Changing a nanobody against molybdopterin converting factor subunit 1

The starting design was a 116-residue nanobody, modelled with its three CDR loops and part of its framework against molybdopterin converting factor subunit 1 from Halobacillus. Structures and outcomes alike were computed, so every statement about binding is a prediction. Numbering runs sequentially along each chain, without an antibody scheme.

Target: MLNKILFFAELQEKIGKESVEIDVTGKTVKQVKELMDSEHGLVKVHDAMTAINEEFATSDMVIEKDDVVAFIPPVSGG

Starting design: EVQLQASGGGLVQAGGSLRLSCAASRSVSSLLVVGWYRQAPGKQRELVASIFWNGGTYYPDSVKGRFAISRDNAENTVYLQMNSLKPEDTAVYYCNTTTRRFEIFWGQGTQVTVSS

Predicted structure:
């Protein structure tokens, strides 16, 4: 089963896509960030705030079936 | 569900300005992010501006300093002010949104043509 991963701002520009679909069920947020870094060169994903579905998530949280994951980098204005 | 209507496109000479509007069917301040994208024929759609729930903005280098995104909560509208337009800015421009539930909705496009 594929999870949808959403990218915004500089992450979206770097990867060239709004989202990817990949099976990351059972991986932690940290492991997914490492995967995005190694497969897509998204070094700055490690600085991103992570949300799973409607809730912000910590690096230790585990992705479950059908979860949607969003990586939101720091943006100006704050 | 969020409905978006993009408008304001047209024909403009190089060096000119244009303002696009993206009207939303619900409060734009309740959305996680509103983005403006463009797609020229035969090319991939690319991000040109984003505005986030906290007012933060993002621009790729190709438009930084020329384009400005803003939000009018009273009119539930997000604007893209495009200045110093170049022929390579010619494209169909779309707005989209991602809700706080991470649902994505796209508006219809509006054509921008920049003549040399």
């Amino acid at each position: 089963m594929l999870n949808k991963i959403l990218f915004f701002a500089e992450l979206q520009e770097k990867i060239g896509k709004e989202s990817v679909e990949i099976d990351v069920t059972g991986k932690t947020v940290k492991q997914v960030k490492e995967l995005m870094d190694s497969e897509h060169g998204l070094v700055k994903v490690h600085d991103a705030m992570t949300a799973i579905n409607e809730e912000f998530a910590t690096s230790d949280m585990v992705i479950e079936k059908d979860d949607v994951v969003a990586f939101i980098p720091p943006v100006s204005g704050g | 569900e969020v409905q978006l209507q993009a408008s304001g496109g047209g024909l403009v000479q190089a060096g000119g300005s244009l303002r696009l509007s993206c009207a939303a069917s619900r409060s734009v301040s309740s959305l996680l992010v509103v983005g403006w994208y463009r797609q020229a024929p035969g090319k991939q759609r690319e991000l040109v501006a984003s505005i986030f729930w906290n007012g933060g903005t993002y621009y790729p280098d190709s438009v930084k300093g020329r384009f400005a995104i803003s939000r009018d909560n009273a009119e539930n509208t997000v604007y893209l002010q495009m200045n110093s337009l170049k022929p390579e800015d010619t494209a169909v421009y779309y707005c989209n949104t991602t809700t706080r539930r991470f649902e994505i909705f796209w508006g219809q496009g509006t054509q921008v043509t920049v003549s040399s």

The binder's Leu32, Val33, Phe52, Trp53 and Thr98 covered a hydrophobic surface formed by target Phe8, Ala9, Met49, Ile72 and Val75. In CDR2, Thr57 made a backbone hydrogen bond with target Ser76, and Tyr58 lay on target Ala9 and Glu10 while hydrogen-bonding to Glu13. In CDR3, Arg101 formed a salt bridge with target Glu54, Phe102 rested among target Leu6, Ala51, Asn53, Glu54 and Ala70, and Ile104 also met Leu6. From the framework, Tyr37 hydrogen-bonded to target Gln12 and Arg45 paired with target Glu18.

Each step changed the binder and was compared with the incumbent, the best design so far.

Step 1. Gly56 to Tyr with Tyr58 to Phe was expected to hurt, and the starting design stayed. The variant could not be placed reliably. Gly56 had skimmed target Val75, Ser76 and Gly77, where a ring may not fit, while Phe58 lacked the hydroxyl for bonding to target Glu13. Either could have been responsible.

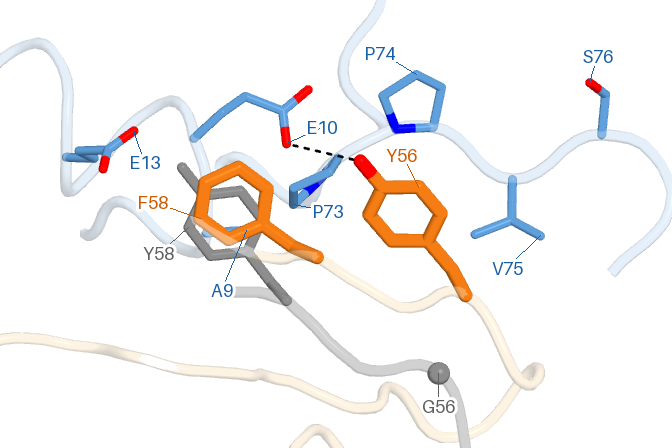
Tyr58 to Phe and Gly56 to Tyr near target Ala9, Glu10, Glu13 and Val75, with old side chains gray, new ones orange and target residues blue. These views use one predicted model apiece and draw its polar contacts as dashes; the text follows the consensus of the predictions, so the two can differ.

Step 2. Val28 to Ile, Val33 to Gln and Asn54 to His together gave higher predicted affinity, making a new incumbent. In CDR1, position 28 still had no lasting contact, and Gln33 lay against target Phe8 as valine had. His54 in CDR2 grazed target Val75 but no longer Gly77. These contacts did not explain the gain.

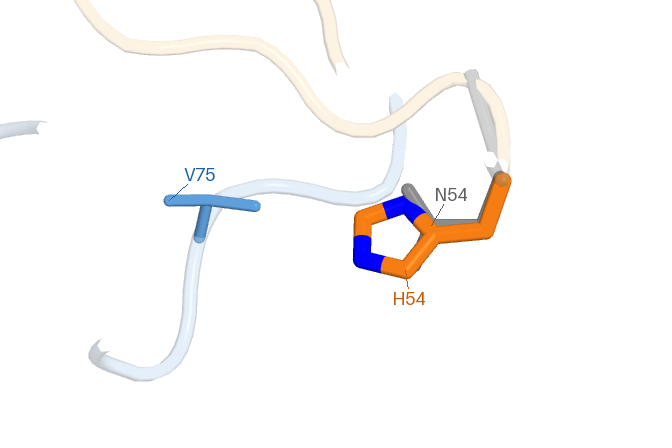
Asn54 to His beside target Val75.

Step 3. Leu31 to Phe with Phe102 to Leu was computed to be strongly favorable, and both were carried forward. Neither residue at CDR1 position 31 held a contact. Leu102 kept the ring's contacts with target Ala51, Asn53, Val68 and Ala70 and added Val69, while binder Tyr58 and Pro60 settled against target Glu13. A smaller hydrophobic residue may have let the nanobody seat better, though an indirect effect of Phe31 remained possible.

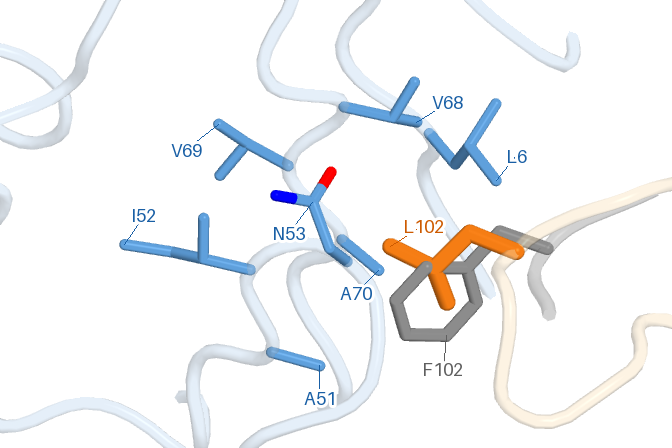
Phe102 to Leu among target Ala51, Asn53, Val68, Val69 and Ala70.

Step 4. Thr98 to Glu, Arg100 to Thr and Leu102 to Pro, all in CDR3, were predicted to be very damaging and were dropped. No dependable pose emerged. Thr98 had rested on target Phe8, where a carboxylate might be costly to bury. Arg100 had only brushed target Asn53 and Glu54, and Leu102 had occupied the patch around target Val68. Their effects could not be separated.

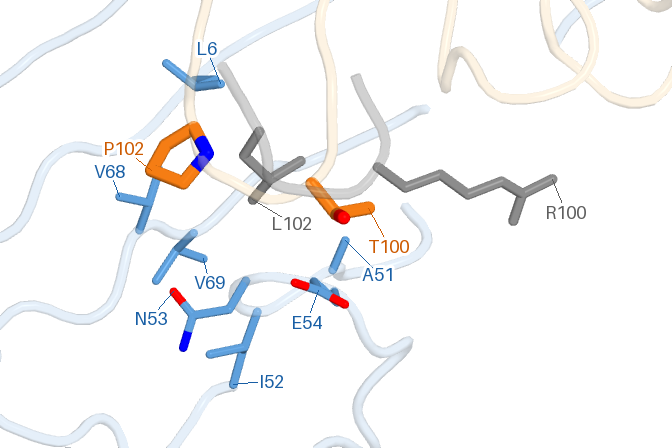
Leu102 to Pro and Arg100 to Thr, laid onto the incumbent's pose, near target Ala51, Asn53, Glu54 and Val68.

Step 5. With Phe52 to Met and Ile104 to Ser, predicted affinity was much lower, so the incumbent stood. Met52 reached target Phe8 and Ile72 but not Val75, which binder His54 took up, and Ser104 lost target Leu6. The backbone bond from Thr57 to target Ser76 also disappeared. Thinner hydrophobic cover at two sites probably loosened the interface.

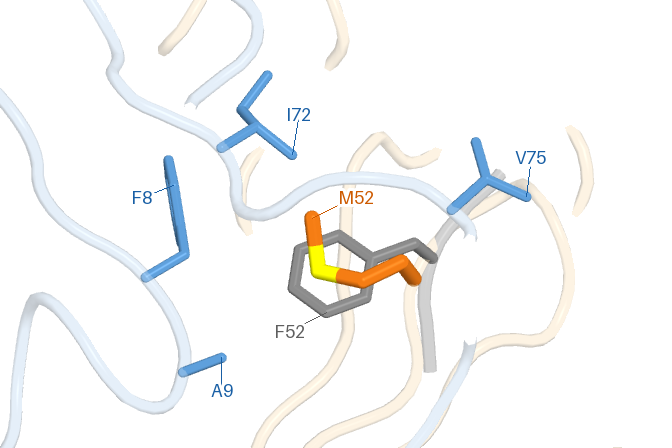
Phe52 to Met beside target Phe8, Ile72 and Val75.

Step 6. Phe52 to Asn with Tyr58 to Leu was predicted to be very harmful and was discarded. The placement became uncertain. A small polar amide seemed a poor replacement for the ring over target Phe8, Ile72 and Val75, and leucine could not hydrogen-bond to target Glu13.

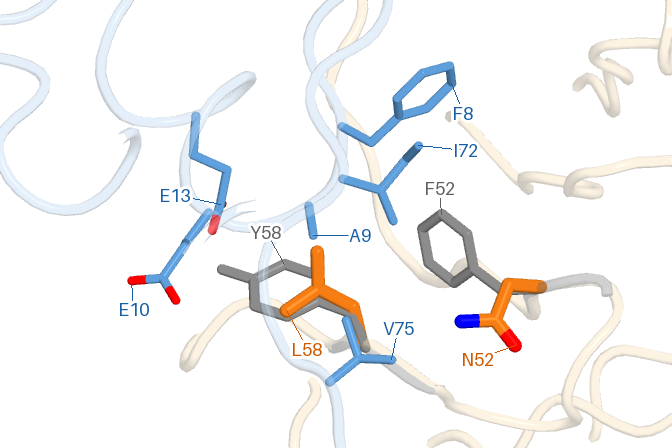
Tyr58 to Leu and Phe52 to Asn, laid onto the incumbent's pose, near target Phe8, Glu13, Ile72 and Val75.

Step 7. Gln33 to Phe and Thr57 to Asp were expected to hurt badly, and neither was kept. Phe33 added target Ile72 to its contact with Phe8, but the pose shifted. Asp57 merely grazed target Phe56, without the backbone bond to Ser76. Binder Phe52 left target Val75, and Trp53 left target Met49. The new ring may have displaced CDR2, or the aspartate may have unsettled it.

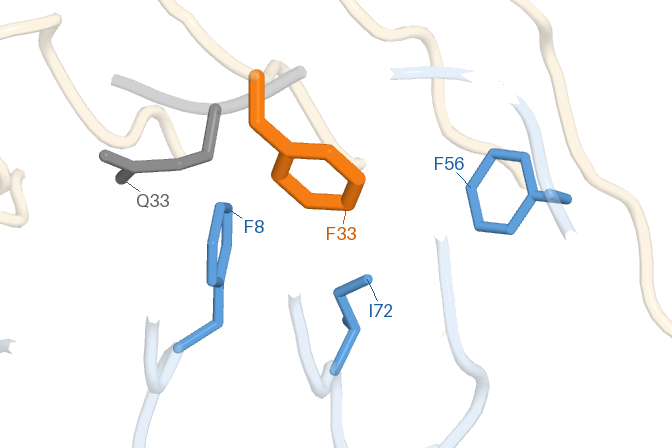
Gln33 to Phe beside target Phe8, Phe56 and Ile72.

Step 8. Gly56 to Met with Tyr58 to Arg was computed to be highly unfavorable, leaving the incumbent in place. The complex had no trustworthy arrangement. Arginine could in principle pair with target Glu10 or Glu13, but it lacked the ring that had lain on them, and methionine may have crowded the target's tail, Val75 to Gly78.

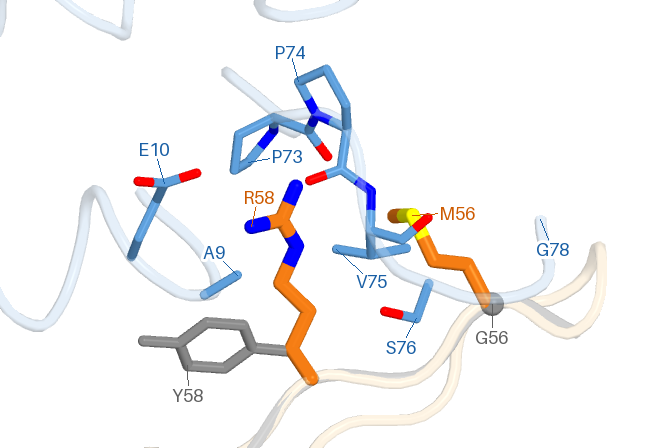
Tyr58 to Arg and Gly56 to Met, laid onto the incumbent's pose, near target Ala9, Glu10, Val75 and Ser76.

Step 9. Arg100 to Tyr with Leu102 to Ser lowered predicted affinity sharply and was set aside. Tyr100 gained a backbone hydrogen bond with target Glu54, but Ser102 held only target Val68, giving up Ala51, Asn53, Val69 and Ala70. Leaving that largely nonpolar patch to a small polar residue probably cost more than the bond returned.

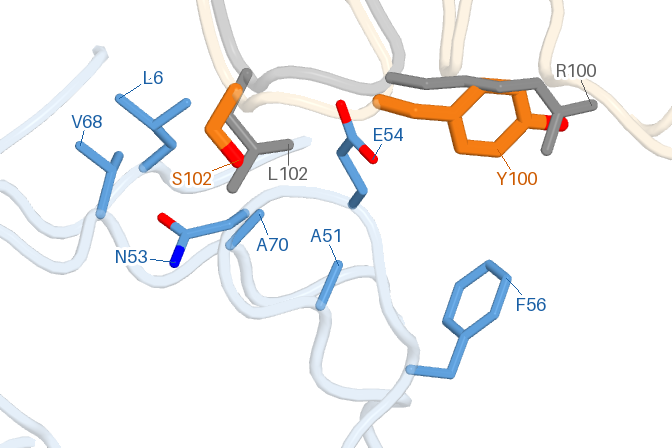
Leu102 to Ser and Arg100 to Tyr near target Ala51, Glu54, Val68 and Ala70.

Step 10. Leu32 to Phe, Gly55 to Ile and Tyr58 to Phe were predicted to be severely damaging and were not retained. Phe32 kept target Ile72 but lost Phe8. Phe58 preserved the ring's contacts without the hydrogen bond to target Glu13. Ile55, in CDR2, reached target Met49 and Val75, while binder Trp53 came off target Met49 and Phe56, suggesting that the new bulk displaced an existing contact.

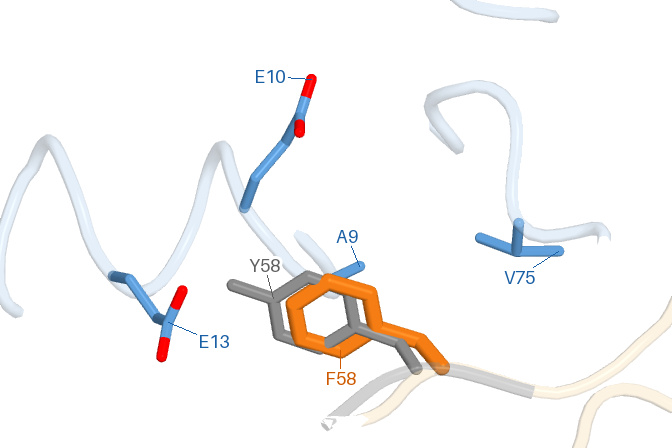
Tyr58 to Phe beside target Ala9, Glu10 and Glu13.

Step 11. For Phe52 to Met, Thr98 to Ser and Arg100 to Phe, predicted affinity was far lower, and the incumbent remained. Ser98 still met target Phe8 and Phe100 brushed target Glu54, but Met52 kept just a faint touch on target Ile72. Binder Ile104 left target Leu6. As in step 5, the backbone bond from Thr57 to target Ser76 vanished, hinting that the ring at 52 helped position CDR2.

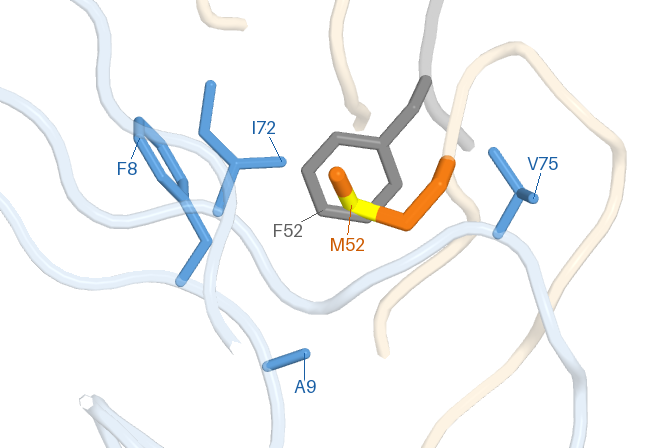
Phe52 to Met near target Phe8, Ala9, Ile72 and Val75.

Step 12. Trp53 to Asp with Tyr58 to Phe was expected to hurt greatly and was abandoned. No reliable complex was obtained. The indole had covered target Met49 and Phe56, nonpolar neighbors unlikely to welcome a charge, and the hydroxyl that bonded to target Glu13 was again missing.

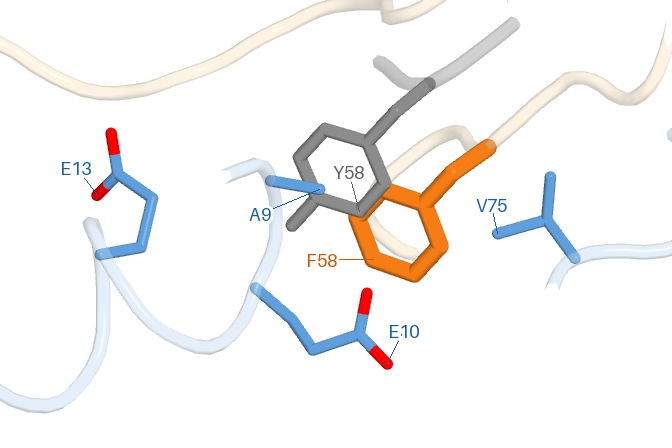
Tyr58 to Phe near target Ala9, Glu10, Glu13 and Val75.

Step 13. Phe52 to Ile with Tyr58 to Leu was computed to be strongly unfavorable, so the incumbent held. The pose was again unresolved. Both replacements were hydrophobic, which suggested that the flat rings over target Phe8 and Ala9, or the hydrogen bond to target Glu13, supplied something that nonpolar bulk alone could not.

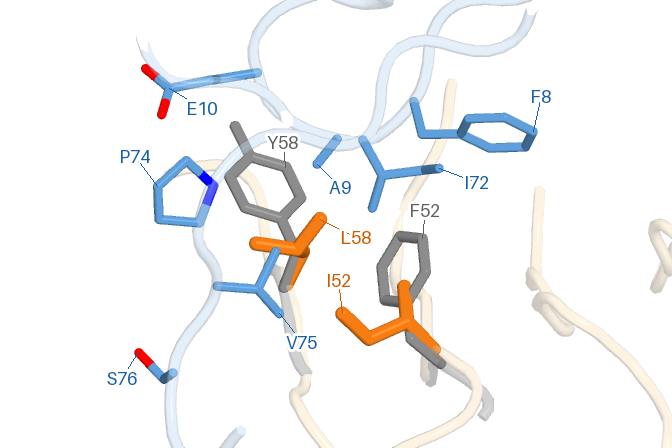
Tyr58 to Leu and Phe52 to Ile, laid onto the incumbent's pose, near target Phe8, Ala9, Glu10 and Ile72.

Step 14. Tyr58 to Thr with Arg101 to Asn was predicted to be markedly harmful and went no further. The nanobody found no convincing position. Threonine kept a hydroxyl but was probably too short to reach target Glu13, and neutral asparagine could not reproduce the salt bridge with target Glu54.

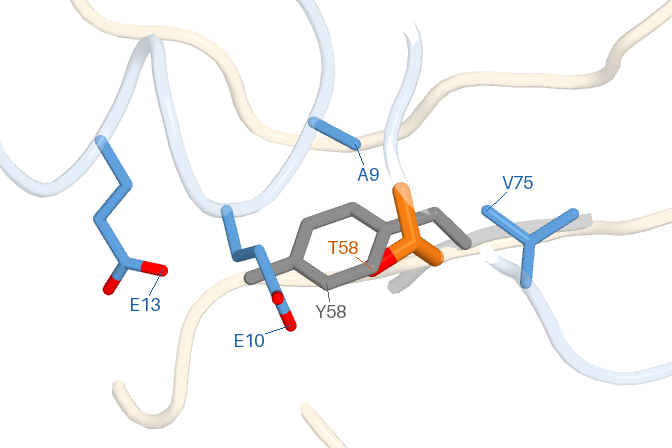
Tyr58 to Thr beside target Ala9, Glu10 and Glu13.

Step 15. Gly56 to Asn with Leu102 to Tyr gave much lower predicted affinity and was rejected. The model offered no firm pose. Asparagine may have crowded the target's tail. Phenylalanine had fitted at 102 earlier, so any trouble from tyrosine there may have come from its hydroxyl near target Ala51 and Val68.

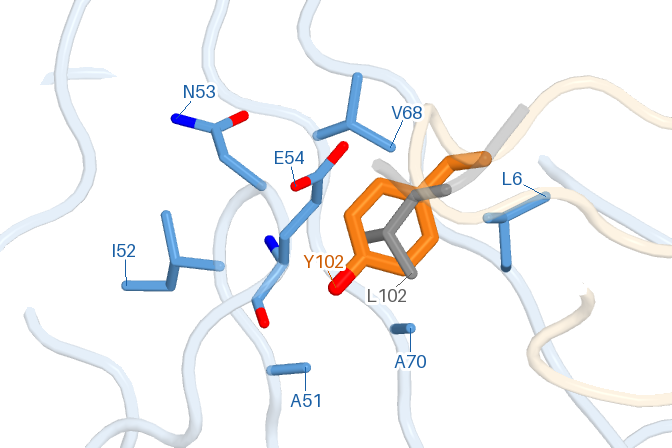
Leu102 to Tyr among target Ala51, Asn53, Val68 and Ala70.

Step 16. Gly55 to Asn with Leu102 to Pro was predicted to be advantageous and became the incumbent. Asn55 skimmed target Gly77 as glycine had. Pro102 lay on target Leu6, Val68 and Ala70, releasing Ala51, Asn53 and Val69. Binder Arg100 and Arg101 gained backbone hydrogen bonds with target Glu54 and Asn53, respectively, and Trp53 added target Ile72, though Leu32 left target Phe8. Proline may have shaped CDR3 for this pairing, which would point to its companion changes as the problem in step 4.

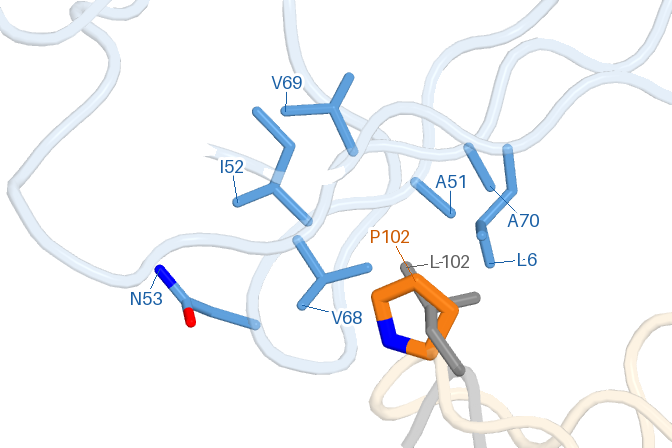
Leu102 to Pro near target Leu6, Asn53, Val68 and Ala70.

Step 17. Trp53 to Val, Pro102 to Ile and Ile104 to Arg were expected to hurt considerably and were not adopted. Ile102 spread over target Ala51, Ile52, Val68, Val69 and Ala70, and Arg104 kept target Leu6 while adding a salt bridge with Glu18. However, Val53 lost target Met49 and Ile72 and scarcely reached Phe56, and binder Phe52 slid off target Val75. Losing the indole plausibly outweighed the gains.

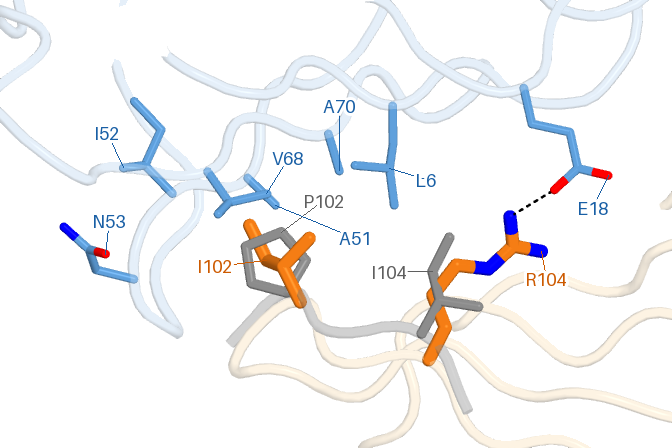
Pro102 to Ile and Ile104 to Arg near target Leu6, Glu18, Val68 and Ala70.

Step 18. Gly56 to Ser with Thr98 to His was computed to be very unfavorable, and the incumbent was kept. No credible placement resulted. Even serine may have been too large beside the target's tail, or incompatible with a turn needing glycine, and histidine may have crowded target Phe8.

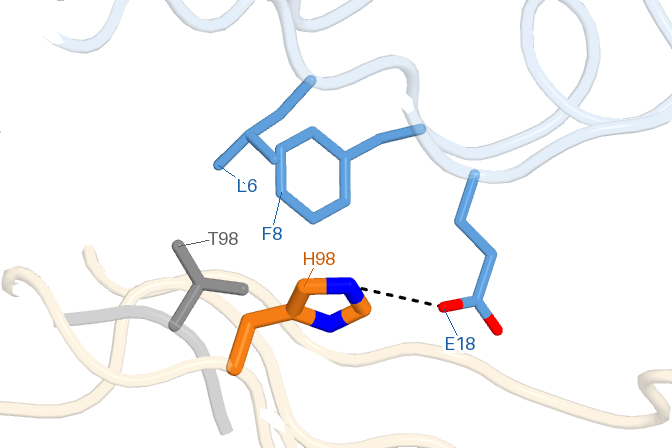
Thr98 to His near target Leu6, Phe8 and Glu18.

The best design came from step 16, with a confidently modelled interface and predicted affinity far above the start. It carried Val28 to Ile, Leu31 to Phe, Val33 to Gln, Asn54 to His, Gly55 to Asn and Phe102 to Pro.

Final design: EVQLQASGGGLVQAGGSLRLSCAASRSISSFLQVGWYRQAPGKQRELVASIFWHNGTYYPDSVKGRFAISRDNAENTVYLQMNSLKPEDTAVYYCNTTTRRPEIFWGQGTQVTVSS

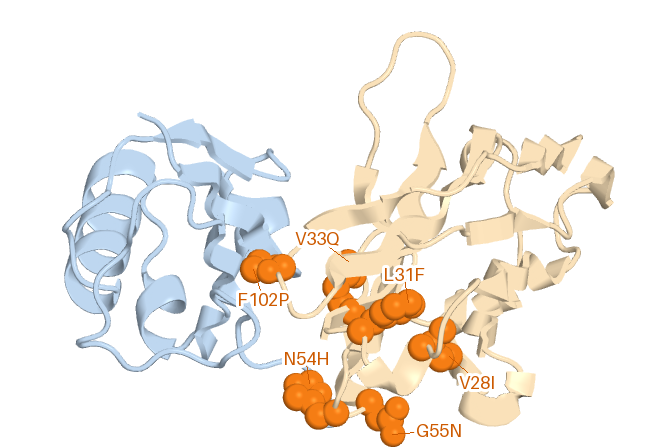
The whole final complex, with the target pale blue, the binder pale orange and side chains that differ from the start as orange spheres.

Because changes always came in groups, preferences at single positions remained inferences. The predictions favored aromatic cover of the target's hydrophobic face, with binder Phe52 over target Phe8, Ile72 and Val75, and binder Trp53 over target Met49, Phe56 and Ile72. They also favored binder Tyr58 against target Ala9, Glu10 and Glu13. Every variant replacing it fared worse, although its hydrogen bond was not evident in the final model. Glycine at binder position 56 and the backbone bond from Thr57 to target Ser76 suited the target's tail.

In CDR3, the predictions favored Thr98 on target Phe8, Ile104 on target Leu6, and a compact nonpolar residue at 102, proline or leucine, over target Val68 and Ala70. The best design also paired the backbone of Arg100 and Arg101 with target Asn53 and Glu54, and kept framework Tyr37 on target Gln12 and Arg45 on target Glu18. The changes to avoid, by these predictions, were removing the CDR2 rings, adding any side chain at 56, putting serine at 102 or 104, and gaining new contacts at the expense of the central hydrophobic ones.